# Reshaping a nanobody against an ascorbate-specific EIIB protein

The target is the EIIB component of an ascorbate-specific phosphotransferase system, from a bacterium of the Terrabacteria group.

Target sequence: MLKVLVACGCGMGSSQLLKKNCSTVLKNLGVEHTVHHTSIDEAKSTAHDYDLIVVGENFVSHLKVKEGTIVVGLKNLMNKKELETKLKESGIV

Starting nanobody: DVQLVESGGGLVQPGGSLRLSCAASGRPVSDLSMGWFRQAPGKEREFVVAIDTDDDITDAVSLEGRFTISRDNAKNTVYLQINSLRPEDTAVYYCASWDSYDDEYEDGYEPQFYWGQGTLVTVSS

Computed backbone of the complex, before any changes:
Amino acid sequence: MLKVLVACGCGMGSSQLLKKNCSTVLKNLGVEHTVHHTSIDEAKSTAHDYDLIVVGENFVSHLKVKEGTIVVGLKNLMNKKELETKLKESGIV
Amino acid sequence: DVQLVESGGGLVQPGGSLRLSCAASGRPVSDLSMGWFRQAPGKEREFVVAIDTDDDITDAVSLEGRFTISRDNAKNTVYLQINSLRPEDTAVYYCASWDSYDDEYEDGYEPQFYWGQGTLVTVSS
Repeated sequence: MLKVLVACGCGMGSSQLLKKNCSTVLKNLGVEHTVHHTSIDEAKSTAHDYDLIVVGENFVSHLKVKEGTIVVGLKNLMNKKELETKLKESGIV
Repeated sequence: DVQLVESGGGLVQPGGSLRLSCAASGRPVSDLSMGWFRQAPGKEREFVVAIDTDDDITDAVSLEGRFTISRDNAKNTVYLQINSLRPEDTAVYYCASWDSYDDEYEDGYEPQFYWGQGTLVTVSS
């Protein structure tokens, strides 16, 4: 069971689509998971509780994570192809 | 930049079908990611289905394939076909658009979403 955190700028449509895109890609990769969405500010204080974190690439260096946590940075948060590629390259599978 | 107007909502019986329309202006629908959301009374707005500029479709798994999105570039319109309607499908349906292709190279881009006014679908006997 992979605990996943996705974080973005809190736009209503973008938050739901980022969460949905992440869940869809992980399901297609055969990874059992849970996905939580939060704001960037909250992610800075809660990132240590997760196995995988998906954020805008500009925020990757702002996070403090536990050893073994995978952090994926996206150039475009709504680009499903970018997300799939980076998740495959992350070693999660 | 983009204006969206939904139409086609109404009262339908369970088991029926309905097609919603989303007329866009300001930009061609062929250049936009487009999608449908819905909000039932007392609930948060939820994602239904989306189509990107490559015609890749993303849908909510809970909808059991009953919702189909399509694009008509000549009319600059996107449609939502809703089949096998159930009382729980009663909601205000919103069309949305966003740019999933960045016209600048910037990290962490979060596209702006544009929304229509919504069209009410009521499923009742």

Numbering runs sequentially along each chain and follows no antibody scheme. The target's site joins a loop at C8–C10, a helix bearing L17 and K20, and a stretch from L74 to E82. The nanobody meets it with framework residues, CDR2 and a long CDR3.

All structures and outcomes here come from computation, not experiment. Every swap is made in the binder, and each design is compared with the template, the best design so far.

## Design 1

With E110→H + F113→K, the binder is predicted to bind about as tightly as the template. In CDR3, E110 hydrogen-bonds to target G9 and S14, while F113 rests against target G13, S14 and M78. Neither replacement keeps a lasting contact. The binder repositions, and its D52 and D56 form salt bridges with target K80 and K20, which may compensate. The template stays.

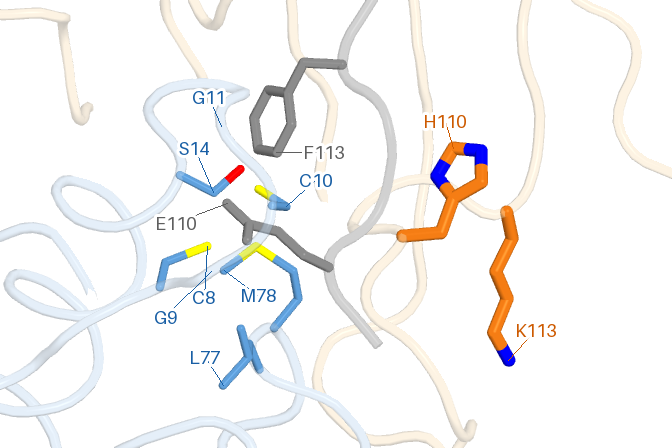
E110→H + F113→K near target G9, S14 and M78, with old side chains gray, new ones orange and target residues blue. Each close-up shows one of several predicted models, with close polar atoms joined by dashes; a bond that most other predictions lack is treated as absent in the text.

## Design 2

The takeaway for W98→R + D99→H + Y109→L is that predicted binding deteriorates sharply. In the template's CDR3, W98 lies against target L17 and M78, D99 grazes target N76, and Y109 makes backbone hydrogen bonds with target K75 and L77. The variant has no reliable placement. Charged arginine plausibly suits the greasy patch poorly, but the swaps cannot be separated.

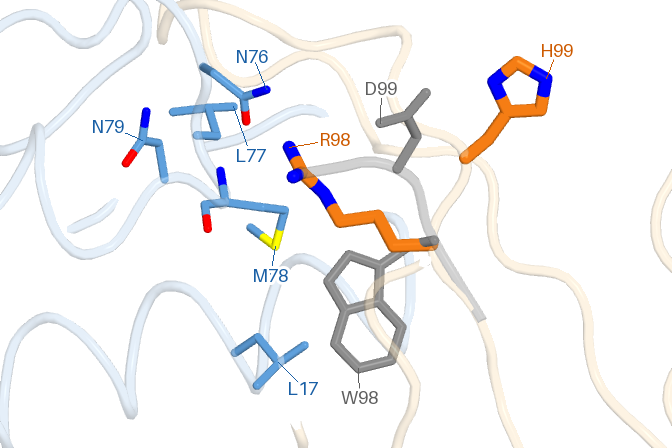
W98→R + D99→H laid onto the template's pose, near target L17, N76 and M78.

## Design 3

After T58→D + D102→N + F113→Q, the binder is expected to hold the target far more loosely. T58 in CDR2 originally touches target K20 and hydrogen-bonds to target K80, while D102 in CDR3 only brushes target N76. Glutamine removes the aromatic ring beside target M78, but with no trustworthy pose the cause stays open.

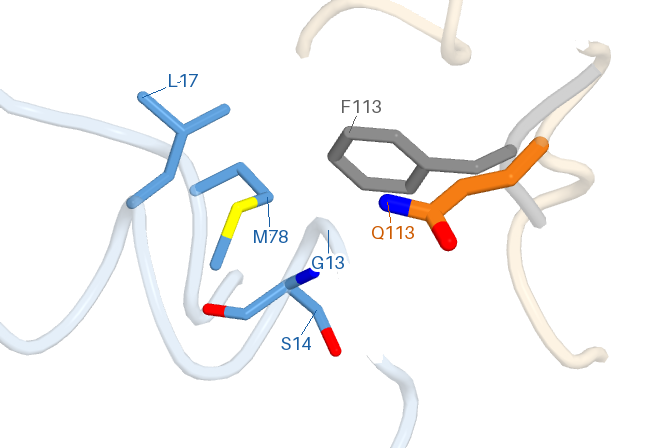
F113→Q laid onto the template's pose, near target G13, S14 and M78.

## Design 4

Under E106→L + F113→Y, predicted affinity moves downward. Leucine removes a CDR3 acid at the edge of target K75, and tyrosine adds a hydroxyl to the ring beside target G13 and M78. Either could be costly, and the variant's placement is too uncertain to tell.

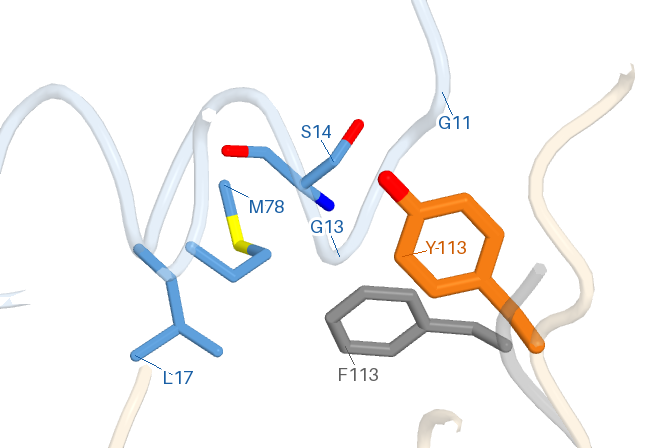
F113→Y laid onto the template's pose, near target G13, S14 and M78.

## Design 5

With D56→A + T58→D, modelled binding matches the template's. In CDR2, alanine gives up a marginal contact with target K80, while D58 forms salt bridges with target K20 and K80. An acid suits these lysines, but binder D54 loses its bridge to target K81 and binder W98 leaves target M78, perhaps cancelling the benefit. The template stays.

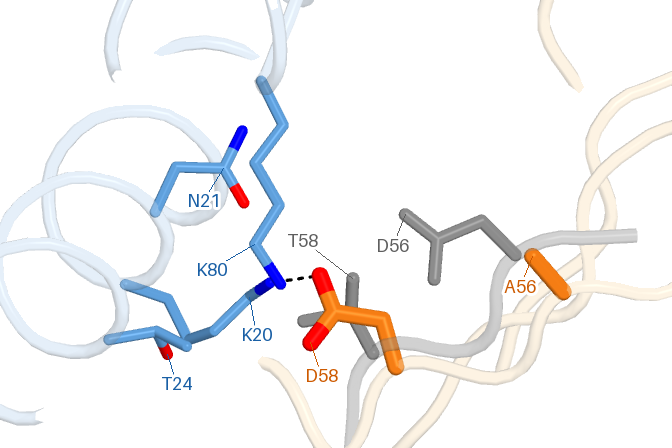
D56→A + T58→D near target K20, N21 and K80.

## Design 6

For S100→D + E106→D + Y109→G, predicted binding improves. D100 keeps serine's contact with target M78 and adds a backbone hydrogen bond to target N79. D106 skims target N58 instead of K75. G109 retains the backbone bond to target L77 but drops those tyrosine contacts that involved target K75 and N76.

Elsewhere, binder D52 pairs with target K80. Glycine may let CDR3 settle differently, though no single swap can claim the gain. This design becomes the template.

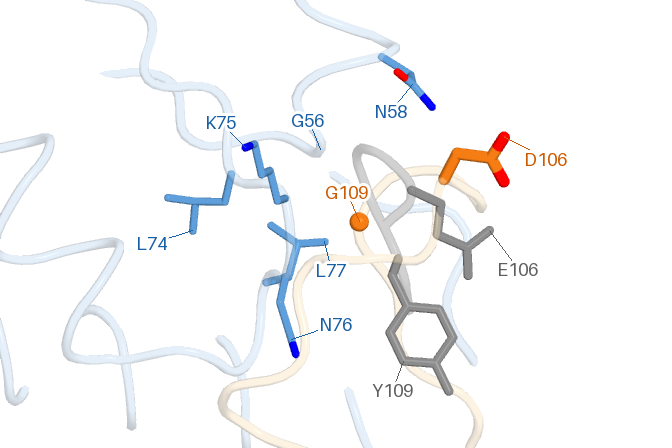
Y109→G + E106→D near target N58, K75 and L77.

## Design 7

After Y105→N + D106→S, the binder is predicted to hold on more tightly. Y105 only grazes target K75, and asparagine makes no lasting contact. S106 trades a faint touch on target N58 for a hydrogen bond to the backbone of target K75. A small hydroxyl suits an exposed backbone and may explain the gain. Both swaps join the template.

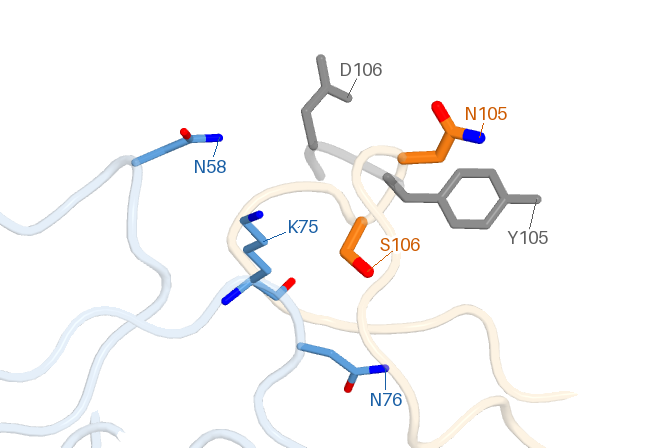
Y105→N + D106→S near target N58, K75 and N76.

## Design 8

Under A50→I + G109→D + F113→I, computed affinity falls steeply. In the template, A50 in CDR2 is just within reach of target L17, G109 bonds to the backbone of target L77, and F113 touches target M78. Branched side chains or a stiffer loop could disturb this fit, but no dependable pose emerges to check.

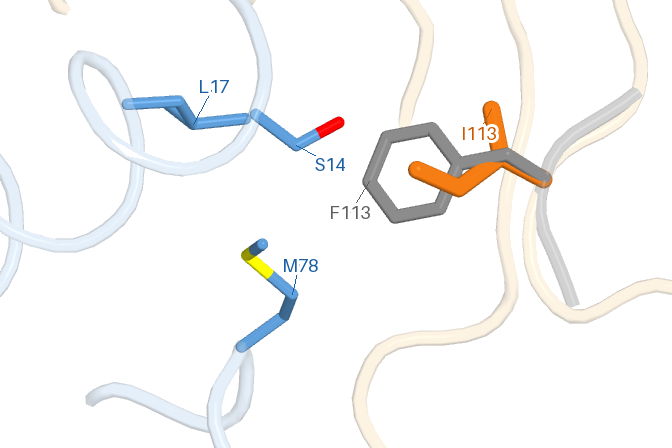
F113→I laid onto the template's pose, near target S14, L17 and M78.

## Design 9

With P28→T + D102→Y, predicted binding is about level with the template's. Position 28 in CDR1 stays off the interface. D102 sits close to the like charge of target E82, and tyrosine removes that pairing and leans on target K75. The chemistry looks favorable, so the contacts do not explain the flat result. Neither swap is kept.

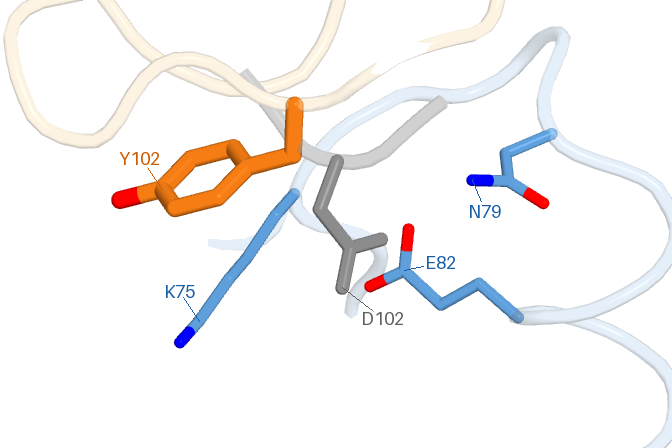
D102→Y near target K75, N79 and E82.

## Design 10

The takeaway for A50→F + D56→E is weaker predicted binding. F50 makes fuller contact with target L17 than alanine does, while E56 loses the faint touch on target K80. Binder F47 also loses its hydrogen bond to target Q16, and binder D54 its bridge to target K81. The larger ring may be displacing its neighbors.

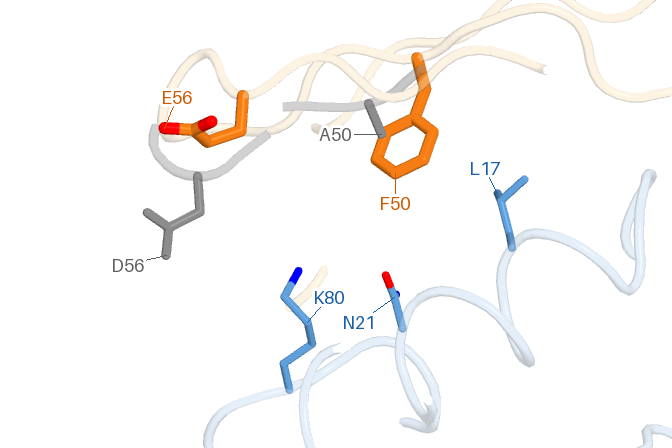
A50→F + D56→E near target L17, N21 and K80.

## Design 11

After T58→Y + W98→L, the modelled hold on the target is far looser. Tyrosine adds bulk where threonine meets target K20, and leucine shrinks the side chain covering target L17 and M78. Hydrophobicity alone may not suffice at 98, but the variant finds no credible pose and either swap could be responsible.

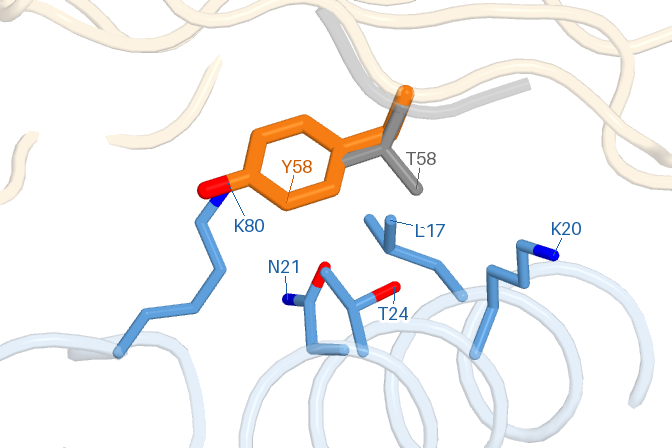
T58→Y laid onto the template's pose, near target L17, K20 and K80.

## Design 12

Under S33→G + D102→Y, predicted affinity moves upward. Y102 now lies against both K75 and E82 of the target, replacing the acid that faced E82. Binder A50 gains contact with target L17, and binder E104 a backbone hydrogen bond to target K75.

Position 33 in CDR1 has no lasting contact before or after. Since D102→Y brings no gain in design 9, glycine may help indirectly, perhaps by making room for CDR3. Both swaps enter the template.

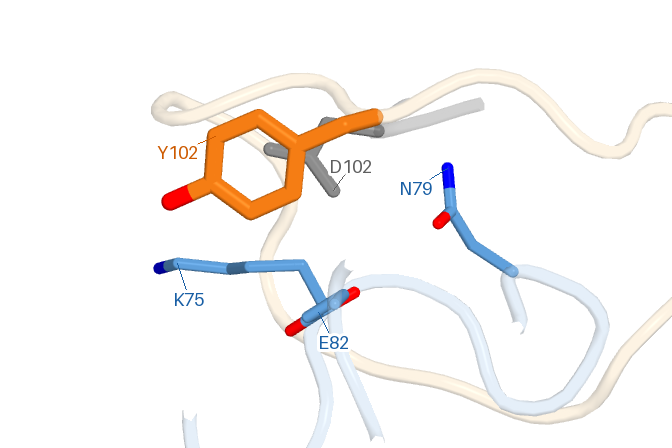
D102→Y near target K75, N79 and E82.

## Design 13

With W98→M + D107→H, the binder is predicted to bind much more loosely. Methionine keeps contact with target M78 but leaves L17 for the target's N76 and L77. H107 loses the backbone hydrogen bond that aspartate makes with target N58. The whole binder shifts, suggesting that one or both original residues help fix its position.

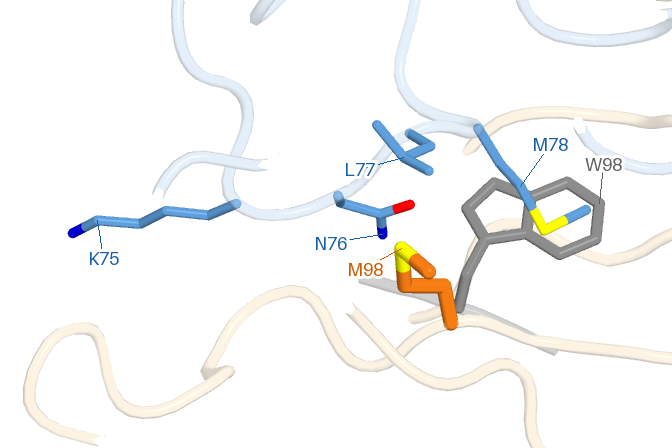
W98→M near target N76, L77 and M78, with the template laid onto the new pose.

## Design 14

For D100→Y + S106→D + G108→H, predicted binding deteriorates greatly. Y100 touches target N76 and N79 but loses the M78 contact and the N79 hydrogen bond. D106 gives up serine's bonds to target K75. G108 bonds backbone to backbone with target E57 and N58, whereas histidine merely skims target G56 and F59. CDR3 appears to lose its close fit.

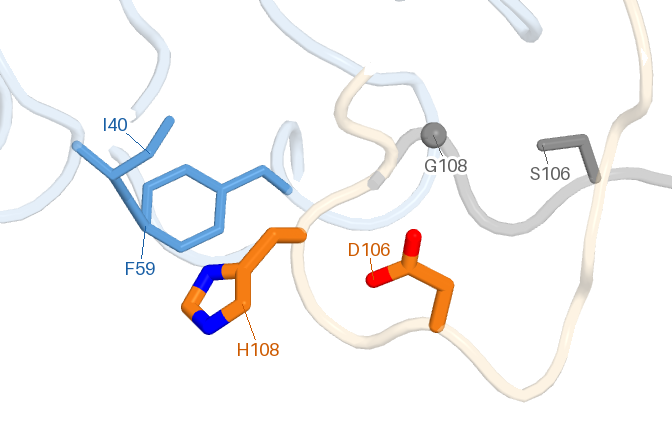
G108→H + S106→D near target I40 and F59, with the template laid onto the new pose.

## Design 15

After D100→Y + G108→Y, the binder is expected to hold on far more loosely, even with S106 retained. Y100 touches target M78 without bonding to N79, and Y108 loses glycine's backbone bonds to target E57 and N58. A side chain at 108 may obstruct that close approach. Binder R45 also loses its backbone bond to target G13.

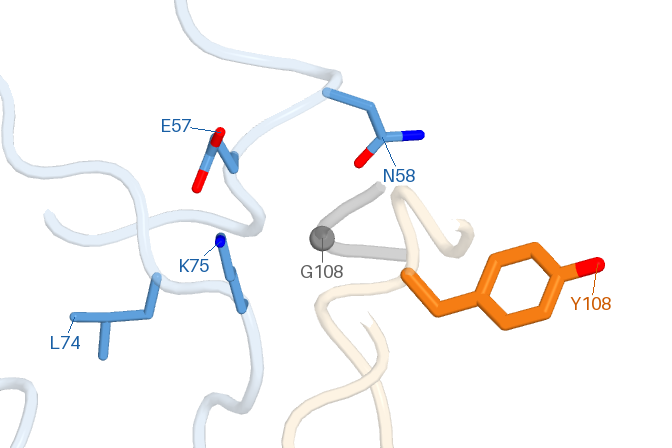
G108→Y near target E57, N58 and K75.

## Design 16

Under D54→G + G108→A, computed affinity drops. G54 cannot make aspartate's salt bridge with target K81. A108 only brushes target N58 and K75, and glycine's backbone bonds disappear. Even a methyl group may be too much here, although the lost bridge could also account for the decline.

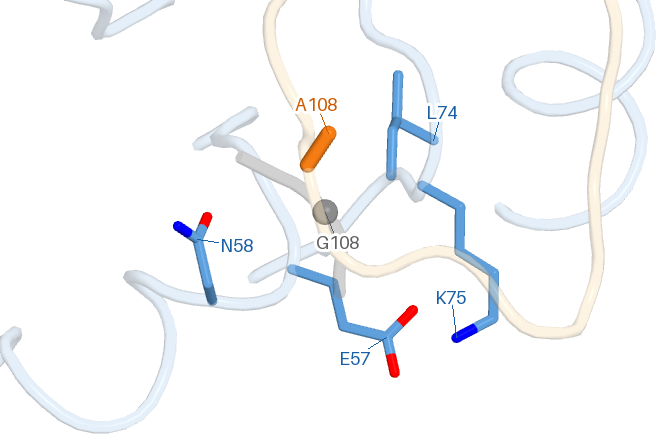
G108→A near target E57, N58 and K75.

## Design 17

With D100→K + S106→P, predicted binding is far weaker. K100 bonds through its backbone to target N76 instead of N79 and leaves target M78. Proline has neither a hydroxyl nor a backbone NH, and serine's bonds to target K75 vanish. The binder shifts, and the added positive charge may also suit this lysine-rich surface poorly.

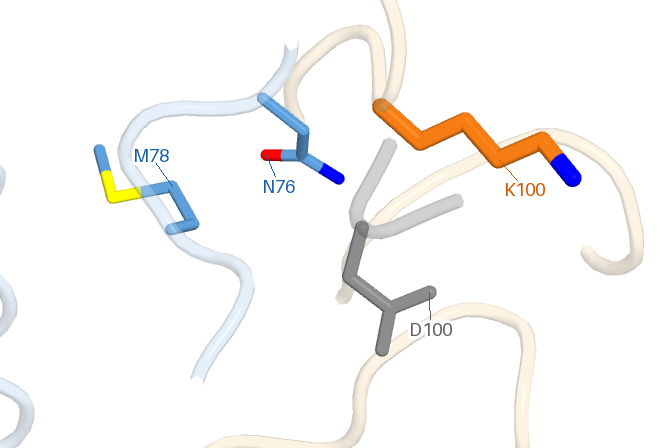
D100→K near target N76 and M78.

## Design 18

The takeaway for D100→M + G108→A is a large fall in predicted binding. M100 still touches target M78, but its backbone bond moves from target N79 to N76. A108 meets target F59 in place of glycine's bonds to E57 and N58. The fall exceeds that of design 16, which shares A108, hinting that D100 matters more than D54.

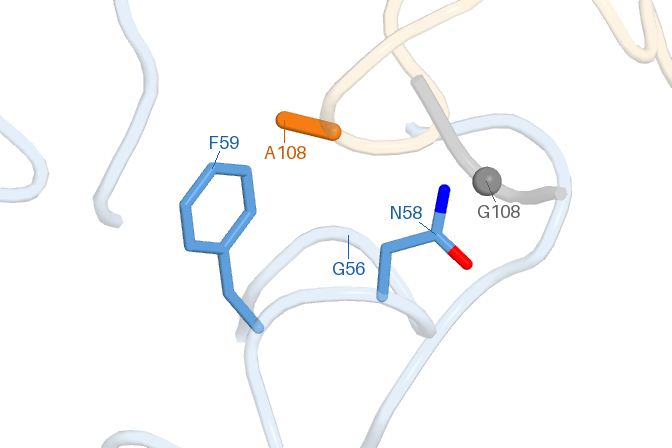
G108→A near target G56, N58 and F59, with the template laid onto the new pose.

## Design 19

After D99→E + F113→L, the binder is predicted to hold on about as tightly as the template. E99 keeps the hydrogen bond to target N76, as expected for a bond made by the backbone. L113 only skims target S14 and M78, where phenylalanine sits closely, yet the pair carries no clear cost. The template stays.

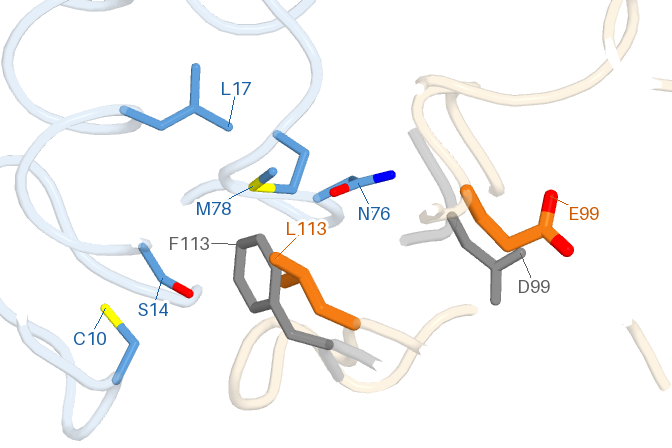
D99→E + F113→L near target S14, N76 and M78.

## What this target wants

Design 12 is the best overall, differing from the start by S33→G + S100→D + D102→Y + Y105→N + E106→S + Y109→G. It is predicted to bind far better than the starting nanobody, with moderate confidence in the modelled interface.

Final sequence: DVQLVESGGGLVQPGGSLRLSCAASGRPVSDLGMGWFRQAPGKEREFVVAIDTDDDITDAVSLEGRFTISRDNAKNTVYLQINSLRPEDTAVYYCASWDDYYDENSDGGEPQFYWGQGTLVTVSS

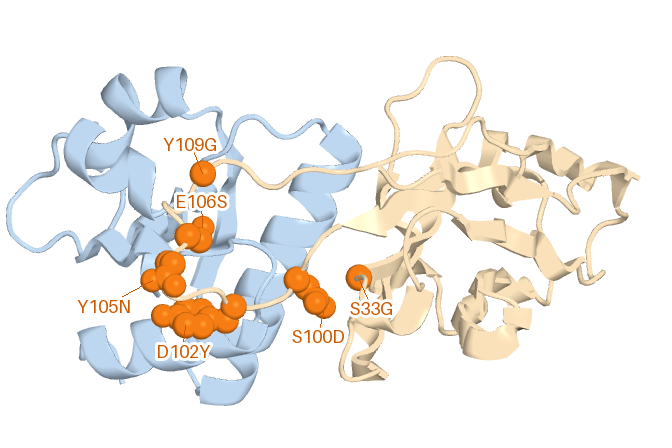
The final complex, with the target pale blue, the binder pale orange and side chains that differ from the start as orange spheres.

The predictions favor hydrophobic cover for target L17 and M78, supplied by binder W98 with F37, F47, P111 and F113. Every design replacing W98 fares far worse, whereas F113 is sometimes dispensable. They also favor CDR2 acids, D52 and D54, opposite target K80 and K81.

Along CDR3, the models prefer side chains that let the backbone reach the target: aspartate at 100 near target N79, serine at 106 against target K75, and glycine at 108 beside target E57 and N58. Tyrosine at 102 suits target K75 and E82, though its gain appears only alongside binder G33.

The predictions argue against replacing W98 or D100, adding any side chain at 108, removing the hydroxyl at 106 or enlarging A50. Because these swaps all come in combinations, each preference remains an inference.